# Nanobody mutations against FabG

The target is 3-oxoacyl-[acyl-carrier-protein] reductase FabG from leotiomyceta.

Target sequence: MTDSIRDKVIAVTGAGSGIGRSTAIQLNKQGAKLSLVDLDPVGLANTMKILEDEGISKDVFSLVVDVSDANQVSDWIDKTVSRFGRLDGAANIAGIFKPKSLFNSTMQDWDLMMNVNAKGVCNCLQAQIAGIGDRGGSIVTVASAAGIRALPSAPVYAASKHAVVGLCASVAAEVGSKNIRINTVAPGFIDTPMTQSTVPRDANGEPATDRANPITRAAHPDEVASVIVFLLSEQASFVTGACWPVDGGNTI

Starting nanobody, numbered sequentially: EVQLVESGGGLVQPGGSLRLSCAASGRTSDLVFMAWFRQAPGQEREFVAGIFVEVPITLYADSVRGRFTNSRDNSKNTLYLQMNSLRAEDTAVYYCAAVDLGPDDDPASPDYYDYWGQGTLVTVSS

Predicted complex (target, then binder):
């Protein structure tokens, strides 16, 4: 377990904050070589600073990338393989969230959400699978609880995350013969650090009953990151095509 | 660009109440989330409460839950923080923050926010 990640080359999107940052930190501690991207250059630089301060275990490469741009994604993976000689896995964590009633949503809202959350994953899968090649590997993508159940007030976001779940499952079926595993994790709607212990509340300060988790707290990004790292490891060698909720039981 | 101006800070006795306001102006139509942070002397900025602009979903830090109420007046692009049952540890400079499009994970991180106000001081003492 502890050395399954050592010396693996792992690509991470959304690495500039939240779950992506936590995933990069955990992978570094386990001895991975990392290729980190985010659209936000400041957030990405902050992640690099944290890694440098904690001690880069092997090697880290970073680049500012917009995942909705297929050429930027292809170029990123080419640079990753050029620098490290291989690609062993990826964590596709980049995404955006803009809750809006269907009746106030525009086609621009639709295009934005679909281009980043859904098309961005497709771009990453195409490039990453090509970069992994016949070696085999593991790719984990972050969907959302909104990708497996209804989310009122955010139908366009939910549509984009349902697309991610469907896309990843279908690709997993296609590439299993190459020994490439593809899985998704579906975190709860709001992932905040445990030190803040936030629970979604209505306007009166009462718990939103259909949003309450059986584990009645928010997750820390590390709790989602740990599942991602497990799915990237050889300990998950027979897990593919799965969509795992990491939501404290919210979607049961 | 978006400009945020806080008001309503001041001196209040323990157990008292105060209402903070944050007026947003400029290109506010794309704002997704607005929040209050606070910073006590010698401390880092800490998330207090936040609200999604288009839907009535509010987040609260555990330390203020039940005492503070976040709300928004859509017609005036104004965020409010009603602070009740104030304690000495609530003394801080309170900042308004906003973001157009952020990642879909941790809104408690200051790194998410594109726009910040200048802050308003709240002092809770006898």
């Amino acid at each position: 377990m502890t050395d399954s990640i050592r010396d693996k080359v792992i690509a991470v999107t959304g690495a500039g904050s939240g779950i992506g940052r936590s995933t990069a930190i955990q992978l570094n501690k386990q001895g991975a070589k990392l290729s980190l991207v985010d659209l936000d250059p400041v957030g990405l630089a902050n992640t690099m600073k944290i890694l440098e301060d904690e001690g880069i275990s092997k090697d880290v490469f970073s680049l500012v990338v917009d995942v909705s741009d297929a050429n930027q994604v292809s170029d990123w993976i080419d640079k990753t393989v050029s620098r490290f000689g291989r690609l062993d896995g990826a964590a596709n964590i980049a995404g955006i969230f803009k809750p809006k009633s269907l009746f106030n949503s525009t086609m621009q809202d639709w295009d934005l959400m679909m281009n980043v959350n859904a098309k961005g994953v497709c771009n990453c899968l195409q490039a990453q699978i090509a970069g992994i090649g016949d070696r085999g590997g593991s790719i984990v993508t972050v969907a959302s609880a909104a990708g497996i159940r209804a989310l009122p007030s955010a139908p366009v976001y939910a549509a984009s995350k349902h697309a991610v779940v469907g896309l990843c499952a279908s690709v997993a079926a296609e590439v299993g013969s190459k020994n490439i595993r593809i899985n998704t994790v579906a975190p709860g709607f709001i992932d905040t650090p445990m030190t803040q212990s936030t629970v979604p509340r209505d306007a009166n300060g009462e718990p939103a009953t259909d949003r309450a988790n059986p584990i009645t707290r928010a997750a820390h990004p590390d709790e989602v990151a740990s599942v991602i790292v497990f799915l990237l490891s050889e300990q998950a060698s027979f897990v593919t095509g799965a969509c795992w909720p990491v939501d404290g039981g919210n979607t049961i | 660009e978006v400009q945020l101006v806080e008001s309503g800070g001041g001196l209040v006795q323990p157990g008292g109440s105060l209402r903070l306001s944050c007026a947003a102006s400029g290109r506010t139509s794309d704002l997704v989330f607005m929040a209050w942070f606070r910073q006590a002397p010698g401390q880092e900025r800490e998330f207090v409460a936040g609200i999604f602009v288009e839907v009535p979903i509010t987040l609260y830090a555990d330390s203020v839950r039940g005492r503070f109420t976040n709300s928004r007046d859509n017609s005036k692009n104004t965020l409010y923080l009603q602070m009740n049952s104030l304690r000495a540890e609530d003394t801080a400079v309170y900042y308004c923050a906003a973001v157009d499009l952020g990642p879909d994970d941790d809104p408690a991180s200051p790194d998410y926010y594109d726009y910040w106000g200048q802050g308003t001081l709240v002092t809770v003492s006898s």

All structures and binding outcomes here are computed predictions, not measurements.

## I57R and T58V

Swapped into the starting design, I57R and T58V impair predicted binding. Both original CDR2 residues only graze target Arg201. The variant has no reliable pose, so contacts cannot explain the drop, and the starting sequence remains the working design.

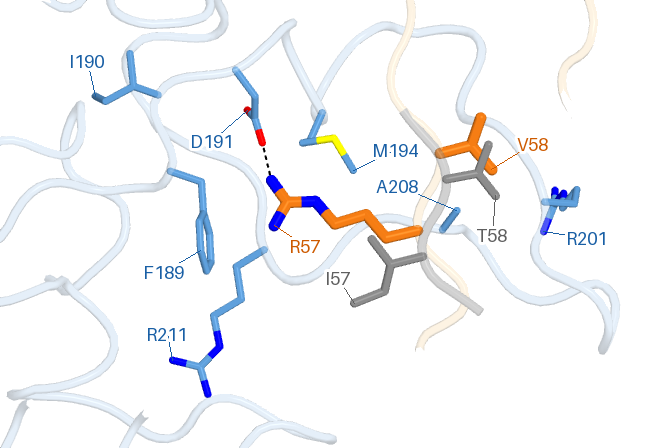
I57R and T58V near target Phe189 and Arg201, with old side chains gray, new ones orange and target residues blue. Here and below, any dashes link polar atoms that lie close in one sampled model; the text follows the consensus of the predictions, so the two can differ.

## T58V and G102V

Predicted binding after T58V and G102V: improved. Val58 stays peripheral, but CDR3 Val102 makes a backbone-to-backbone hydrogen bond with target Phe97, which glycine only brushed. Binder Asp106 and Tyr112 also engage target Ser17. Replacing a flexible glycine may steady the loop, though neither mutation is isolated. Both enter the working design.

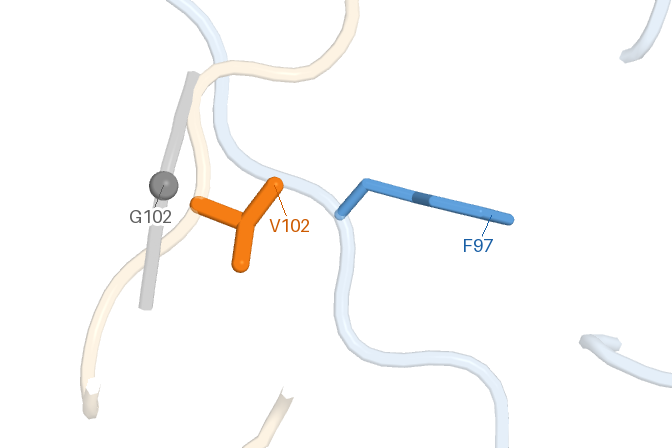
G102V beside target Phe97.

## P103L and Y112F

In the P103L and Y112F variant, predicted recognition is far poorer than in the working design. Phe112 lacks the hydroxyl that bonded to target Ser17, and its packing on Ser17 and Asp40 fades. Leu103 makes only light contact, as proline did, while binder Asp104 stops packing on target Phe97. Either CDR3 mutation could be responsible, and both are dropped.

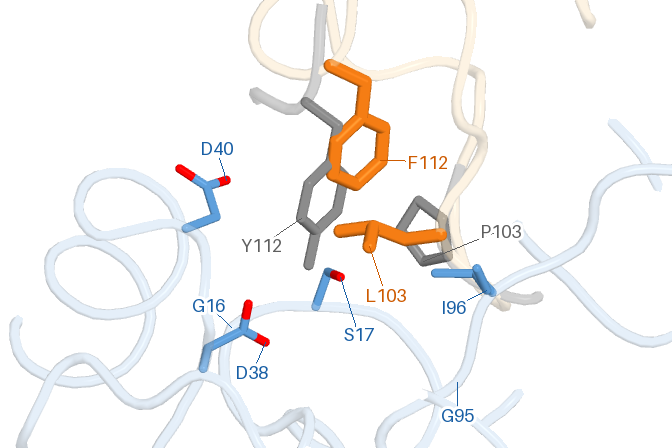
Y112F and P103L near target Ser17, Asp40 and Ile96.

## E54R, L59T and P103L

Carrying E54R, L59T and P103L, the binder is predicted to bind far worse than the working design. CDR2 Glu54 lies against target Lys100, so arginine there could bring charge repulsion. Binder Leu59 and Pro103 make only glancing contacts. With no dependable pose for the variant, the cause stays uncertain, and none is kept.

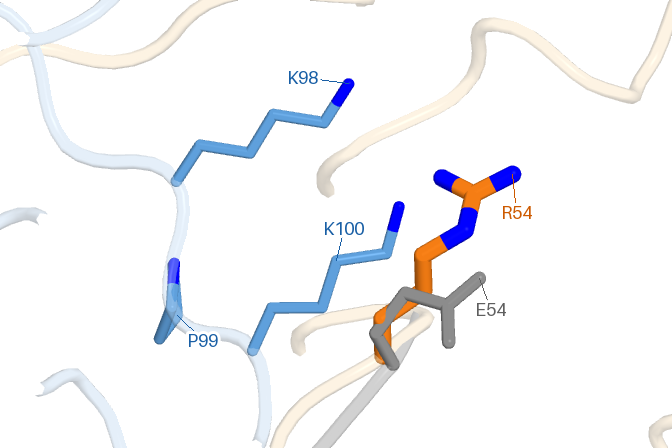
E54R near target Lys98, Pro99 and Lys100, with the variant laid onto the earlier design's pose.

## V55L, D111F and Y112W

The short version for V55L, D111F and Y112W: likely better binding. CDR2 Leu55 keeps target Pro99 and trades Ser153 for Phe97. In CDR3, Phe111 gives up aspartate's salt bridge to target Arg21 and hydrogen bond to Asn46, packing instead on Leu39, Asp40 and Pro41. Trp112 exchanges its Ser17 bond for packing on Leu39.

Binder Asp30 also gains a salt bridge to target Lys100. Added hydrophobic packing plausibly outweighs the lost polar bonds, and all three mutations carry forward.

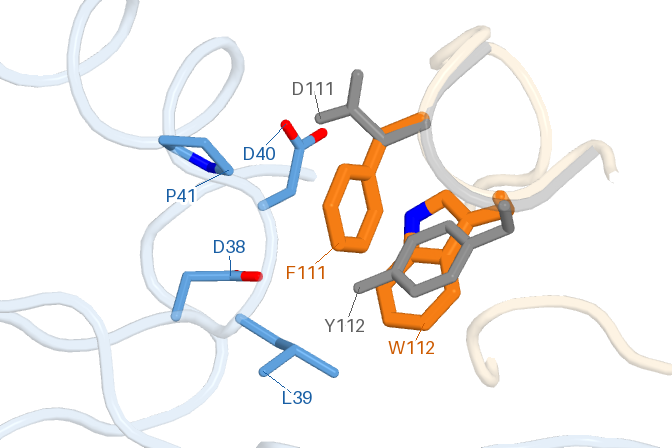
D111F and Y112W near target Leu39, Asp40 and Pro41, with the old binder laid onto the new pose.

## I57R and A108S

Introduced into the working design, I57R and A108S boost predicted binding. Arg57 packs on target Phe189, as isoleucine did, and adds a hydrogen bond to the Ile190 backbone and a salt bridge to Asp191. CDR3 Ser108 merely skims target Met194 and Thr195.

Arginine looks the likelier contributor, but it was also in the first, weaker variant, so its value may depend on the surrounding sequence. Both mutations stay.

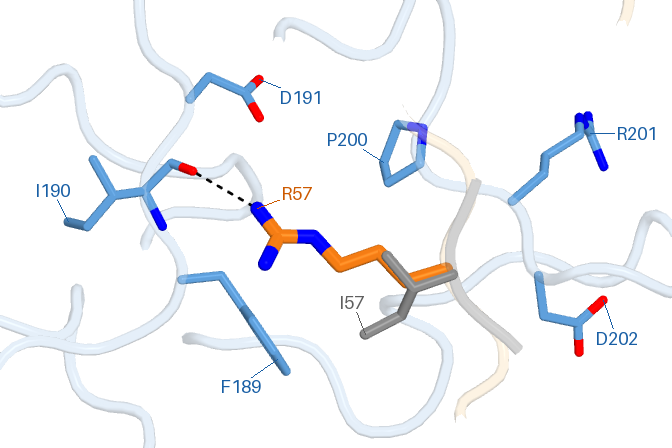
I57R near target Phe189, Ile190 and Asp191.

## F33Y, P103S and P107Y

Predicted binding after F33Y, P103S and P107Y: sharply reduced. CDR1 position 33 has no stable target contact either way, and Ser103 remains marginal. Tyr107 packs on target Phe97, whereas proline sat lightly against Thr195. Meanwhile binder Asp105 loses its packing on target Gly18, and Trp112 leaves Leu39. Removing both prolines may reshape CDR3. The working design stands.

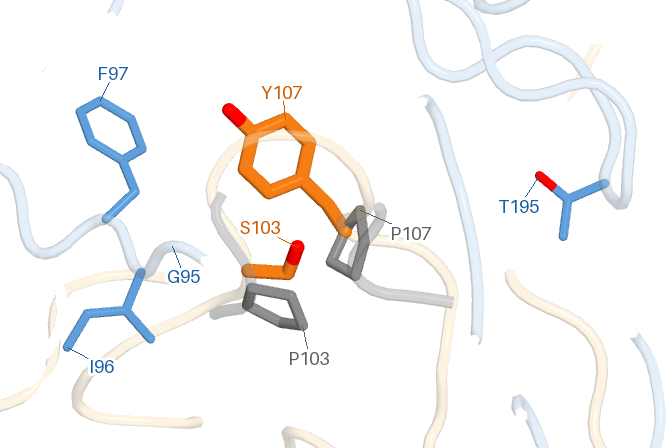
P103S and P107Y near target Ile96, Phe97 and Thr195.

## D100L and L101V

In the D100L and L101V variant, predicted recognition roughly equals that of the working design. CDR3 Leu100 keeps the backbone hydrogen bond to target Lys98 but cannot form aspartate's salt bridge. Val101 packs on target Ile96, Lys98 and Leu112, just as leucine did. The mutations could be individually neutral or could cancel out. The pair is not adopted.

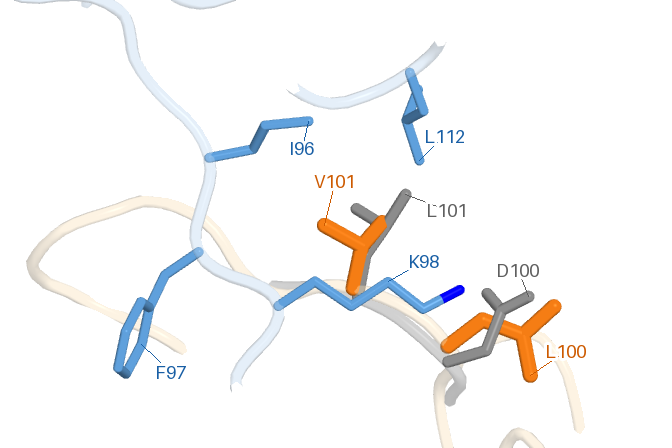
L101V and D100L near target Ile96, Lys98 and Leu112.

## F52L, R57I and D100E

With F52L, R57I and D100E, the binder is expected to bind worse than the working design. The smaller CDR2 Leu52 holds target Phe97 but loses Pro99. Ile57 retains Phe189 without arginine's polar bonds. Glu100 preserves the Lys98 salt bridge but loses the backbone hydrogen bond. Each mutation gives something up, so the blame cannot be assigned, and none is retained.

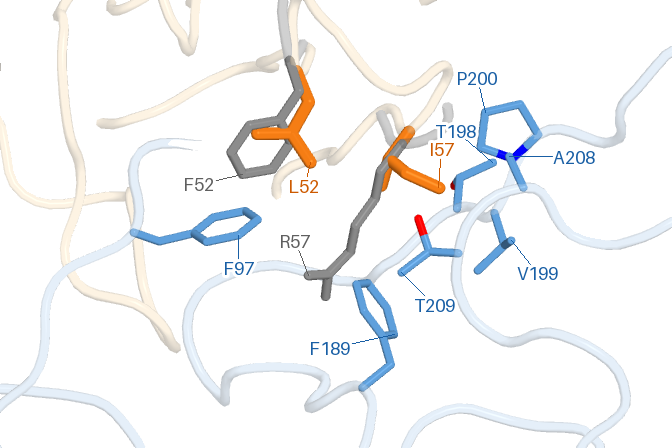
R57I and F52L near target Phe97 and Phe189.

## L101V

The short version for L101V alone: likely better binding. Target Ile96, Lys98 and Leu112 remain its partners, so contacts do not explain the gain. A compact, beta-branched side chain may simply suit the loop better. The result also suggests that D100L offset this benefit earlier. Val101 joins the working design.

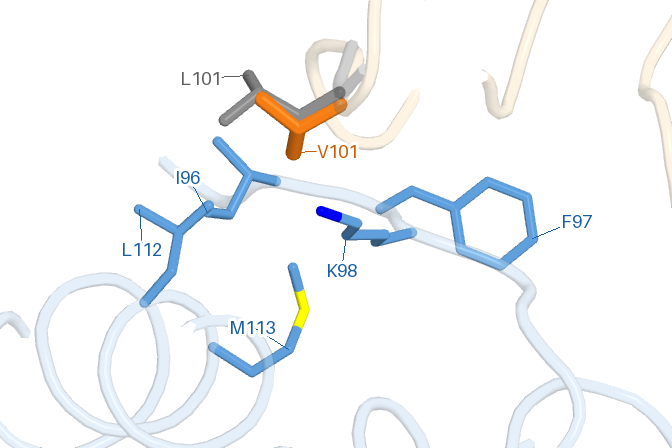
L101V near target Ile96, Lys98 and Leu112.

## V32I, D100L and P107Y

Placed in the working design, V32I, D100L and P107Y weaken predicted binding. CDR1 Ile32 adds target Lys100 to valine's contacts with Lys98 and Pro99. However, Leu100 loses both the salt bridge and the backbone bond to Lys98, and Tyr107 abandons packing on target Thr195 for a faint contact with Phe97. These losses probably dominate, and the variant is set aside.

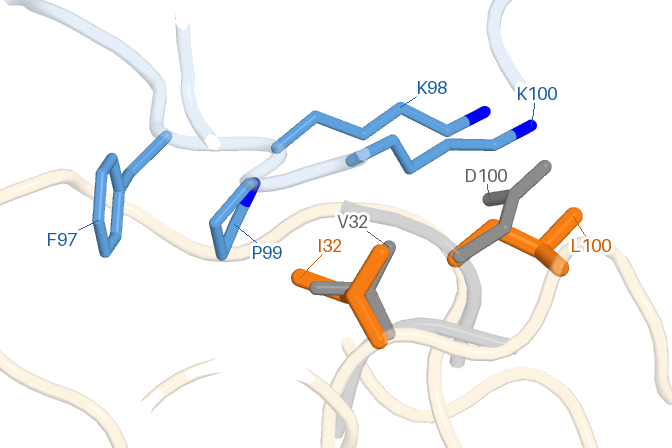
V32I and D100L near target Lys98, Pro99 and Lys100.

## D100L and D105N

Predicted binding after D100L and D105N: greatly reduced. The salt bridge to target Lys98 disappears again. CDR3 Asn105 still bonds to the target's Ile19 backbone but no longer packs on Gly18. Ile19 lies at the start of a helix, where exposed backbone NH groups often favor a negative charge, so a neutral amide may be a poorer partner. Both aspartates stay.

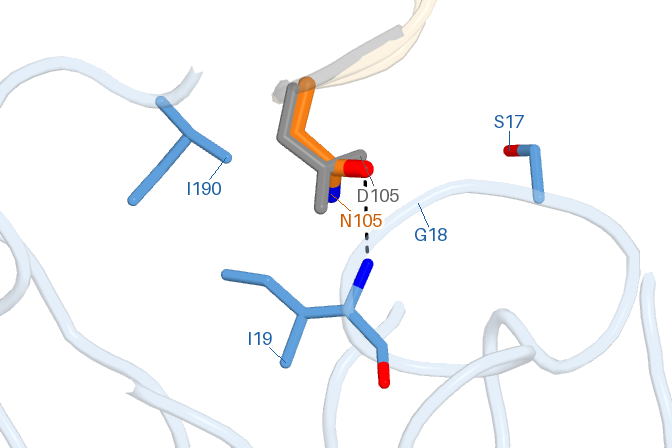
D105N near target Gly18 and Ile19.

## P103S

In the P103S variant, recognition is predicted to be poorer than in the working design. Both residues only brush target Gly95, Ile96 and Phe97. Farther away, binder Val58 loses its backbone bond to target Thr198, while Leu59 and Tyr60 lose packing on Ser197 and Thr198. Proline may therefore matter through loop shape and the overall pose, and it is retained.

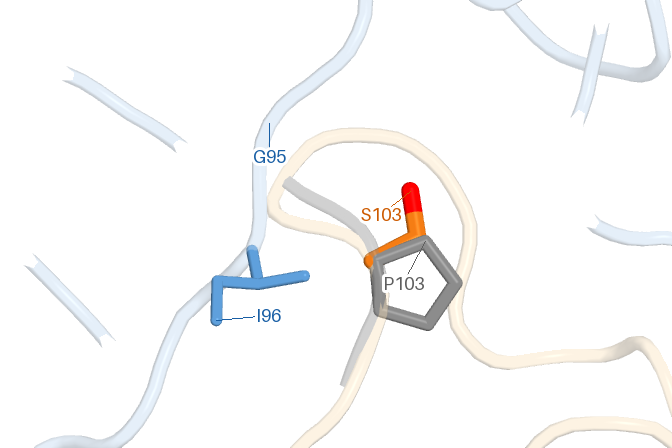
P103S beside target Gly95 and Ile96.

## D100L, D105N and S109N

Bearing D100L, D105N and S109N, the binder is predicted to bind much worse than the working design. CDR3 Asn109 preserves serine's hydrogen bond to target Asp40. But Leu100 hardly reaches target Lys98, Asn105 loses the Ile19 backbone bond, and binder Val101 stops packing on target Lys98 and Leu112. Removing both acidic groups again seems the likely problem. Nothing carries forward.

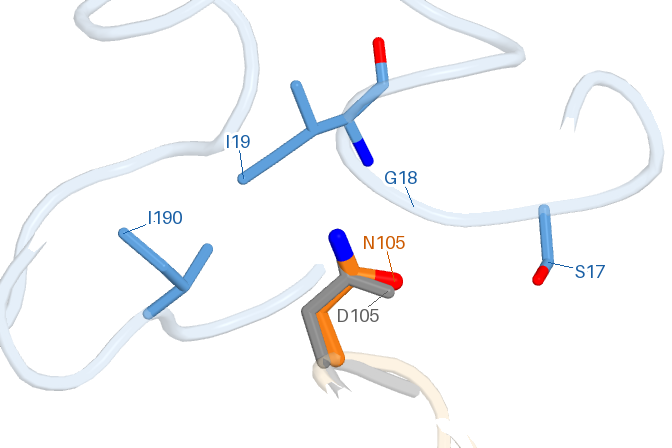
D105N near target Gly18, Ile19 and Ile190.

## V32I

The short version for V32I alone: likely no change in binding. The extra carbon reaches target Lys100 while keeping Lys98 and Pro99, with no evident benefit. This points toward D100L or P107Y as the trouble in their earlier combination with V32I. Valine stays.

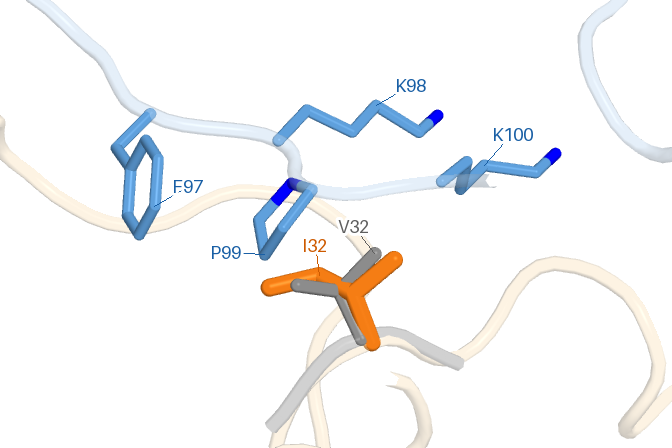
V32I near target Lys98, Pro99 and Lys100.

## V32I, P103S and D105N

Added to the working design, V32I, P103S and D105N impair predicted binding. Ile32 again reaches target Lys100, and Ser103 makes only light contacts. Asn105 keeps its backbone bond to target Ile19 but loses packing, while binder Trp112 leaves target Leu39 and Asp40. Since P103S is unfavorable alone, the cost of D105N remains unresolved. The variant is dropped.

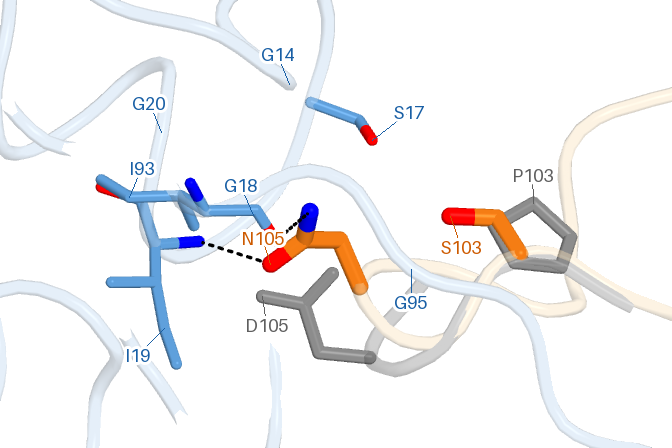
D105N and P103S near target Gly18, Ile19 and Gly95.

## The final design and what FabG wants

The best design carries V55L, I57R, T58V, L101V, G102V, A108S, D111F and Y112W. It has a confidently modelled interface and is predicted to bind far better than the start.

Final sequence: EVQLVESGGGLVQPGGSLRLSCAASGRTSDLVFMAWFRQAPGQEREFVAGIFVELPRVLYADSVRGRFTNSRDNSKNTLYLQMNSLRAEDTAVYYCAAVDVVPDDDPSSPFWYDYWGQGTLVTVSS

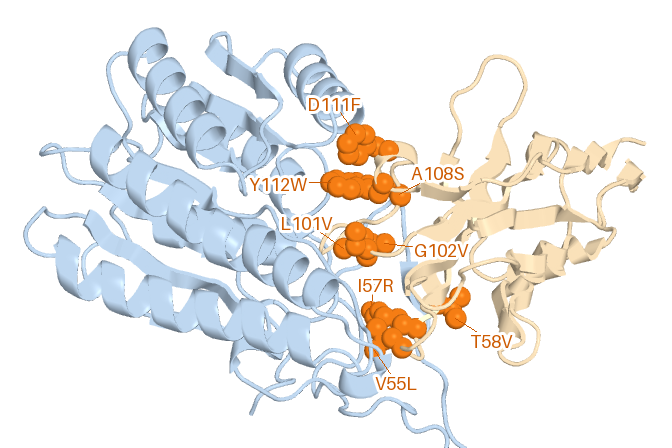
The final complex, with the target pale blue, the binder pale orange and side chains that differ from the start as orange spheres.

The predictions favor hydrophobic packing along target Ile96 to Pro99, supplied by binder Val32, Phe52, Leu55, Val101 and Val102. They also favor aromatics at binder positions 111 and 112, against target Leu39 and Asp40.

Acidic binder residues surround this packing: Asp30, Glu54 and Asp100 meet target Lys98 and Lys100, while Asp105 bonds to the Ile19 backbone. Binder Asp104, never mutated here, engages target Gly95, Tyr157 and Lys161.

Binder Val58 and Tyr60 pair through their backbones with target Thr198 and Gln196. Binder Arg57 packs on target Phe189 and Ser197, but its Asp191 salt bridge is absent from the final model, so the need for its charge is uncertain.

The predictions argue most directly against replacing Pro103, despite its sparse contacts. On evidence from combined mutations, they also discourage neutralizing Asp100 or Asp105, reversing the charge of Glu54, and putting tyrosine in place of Pro107.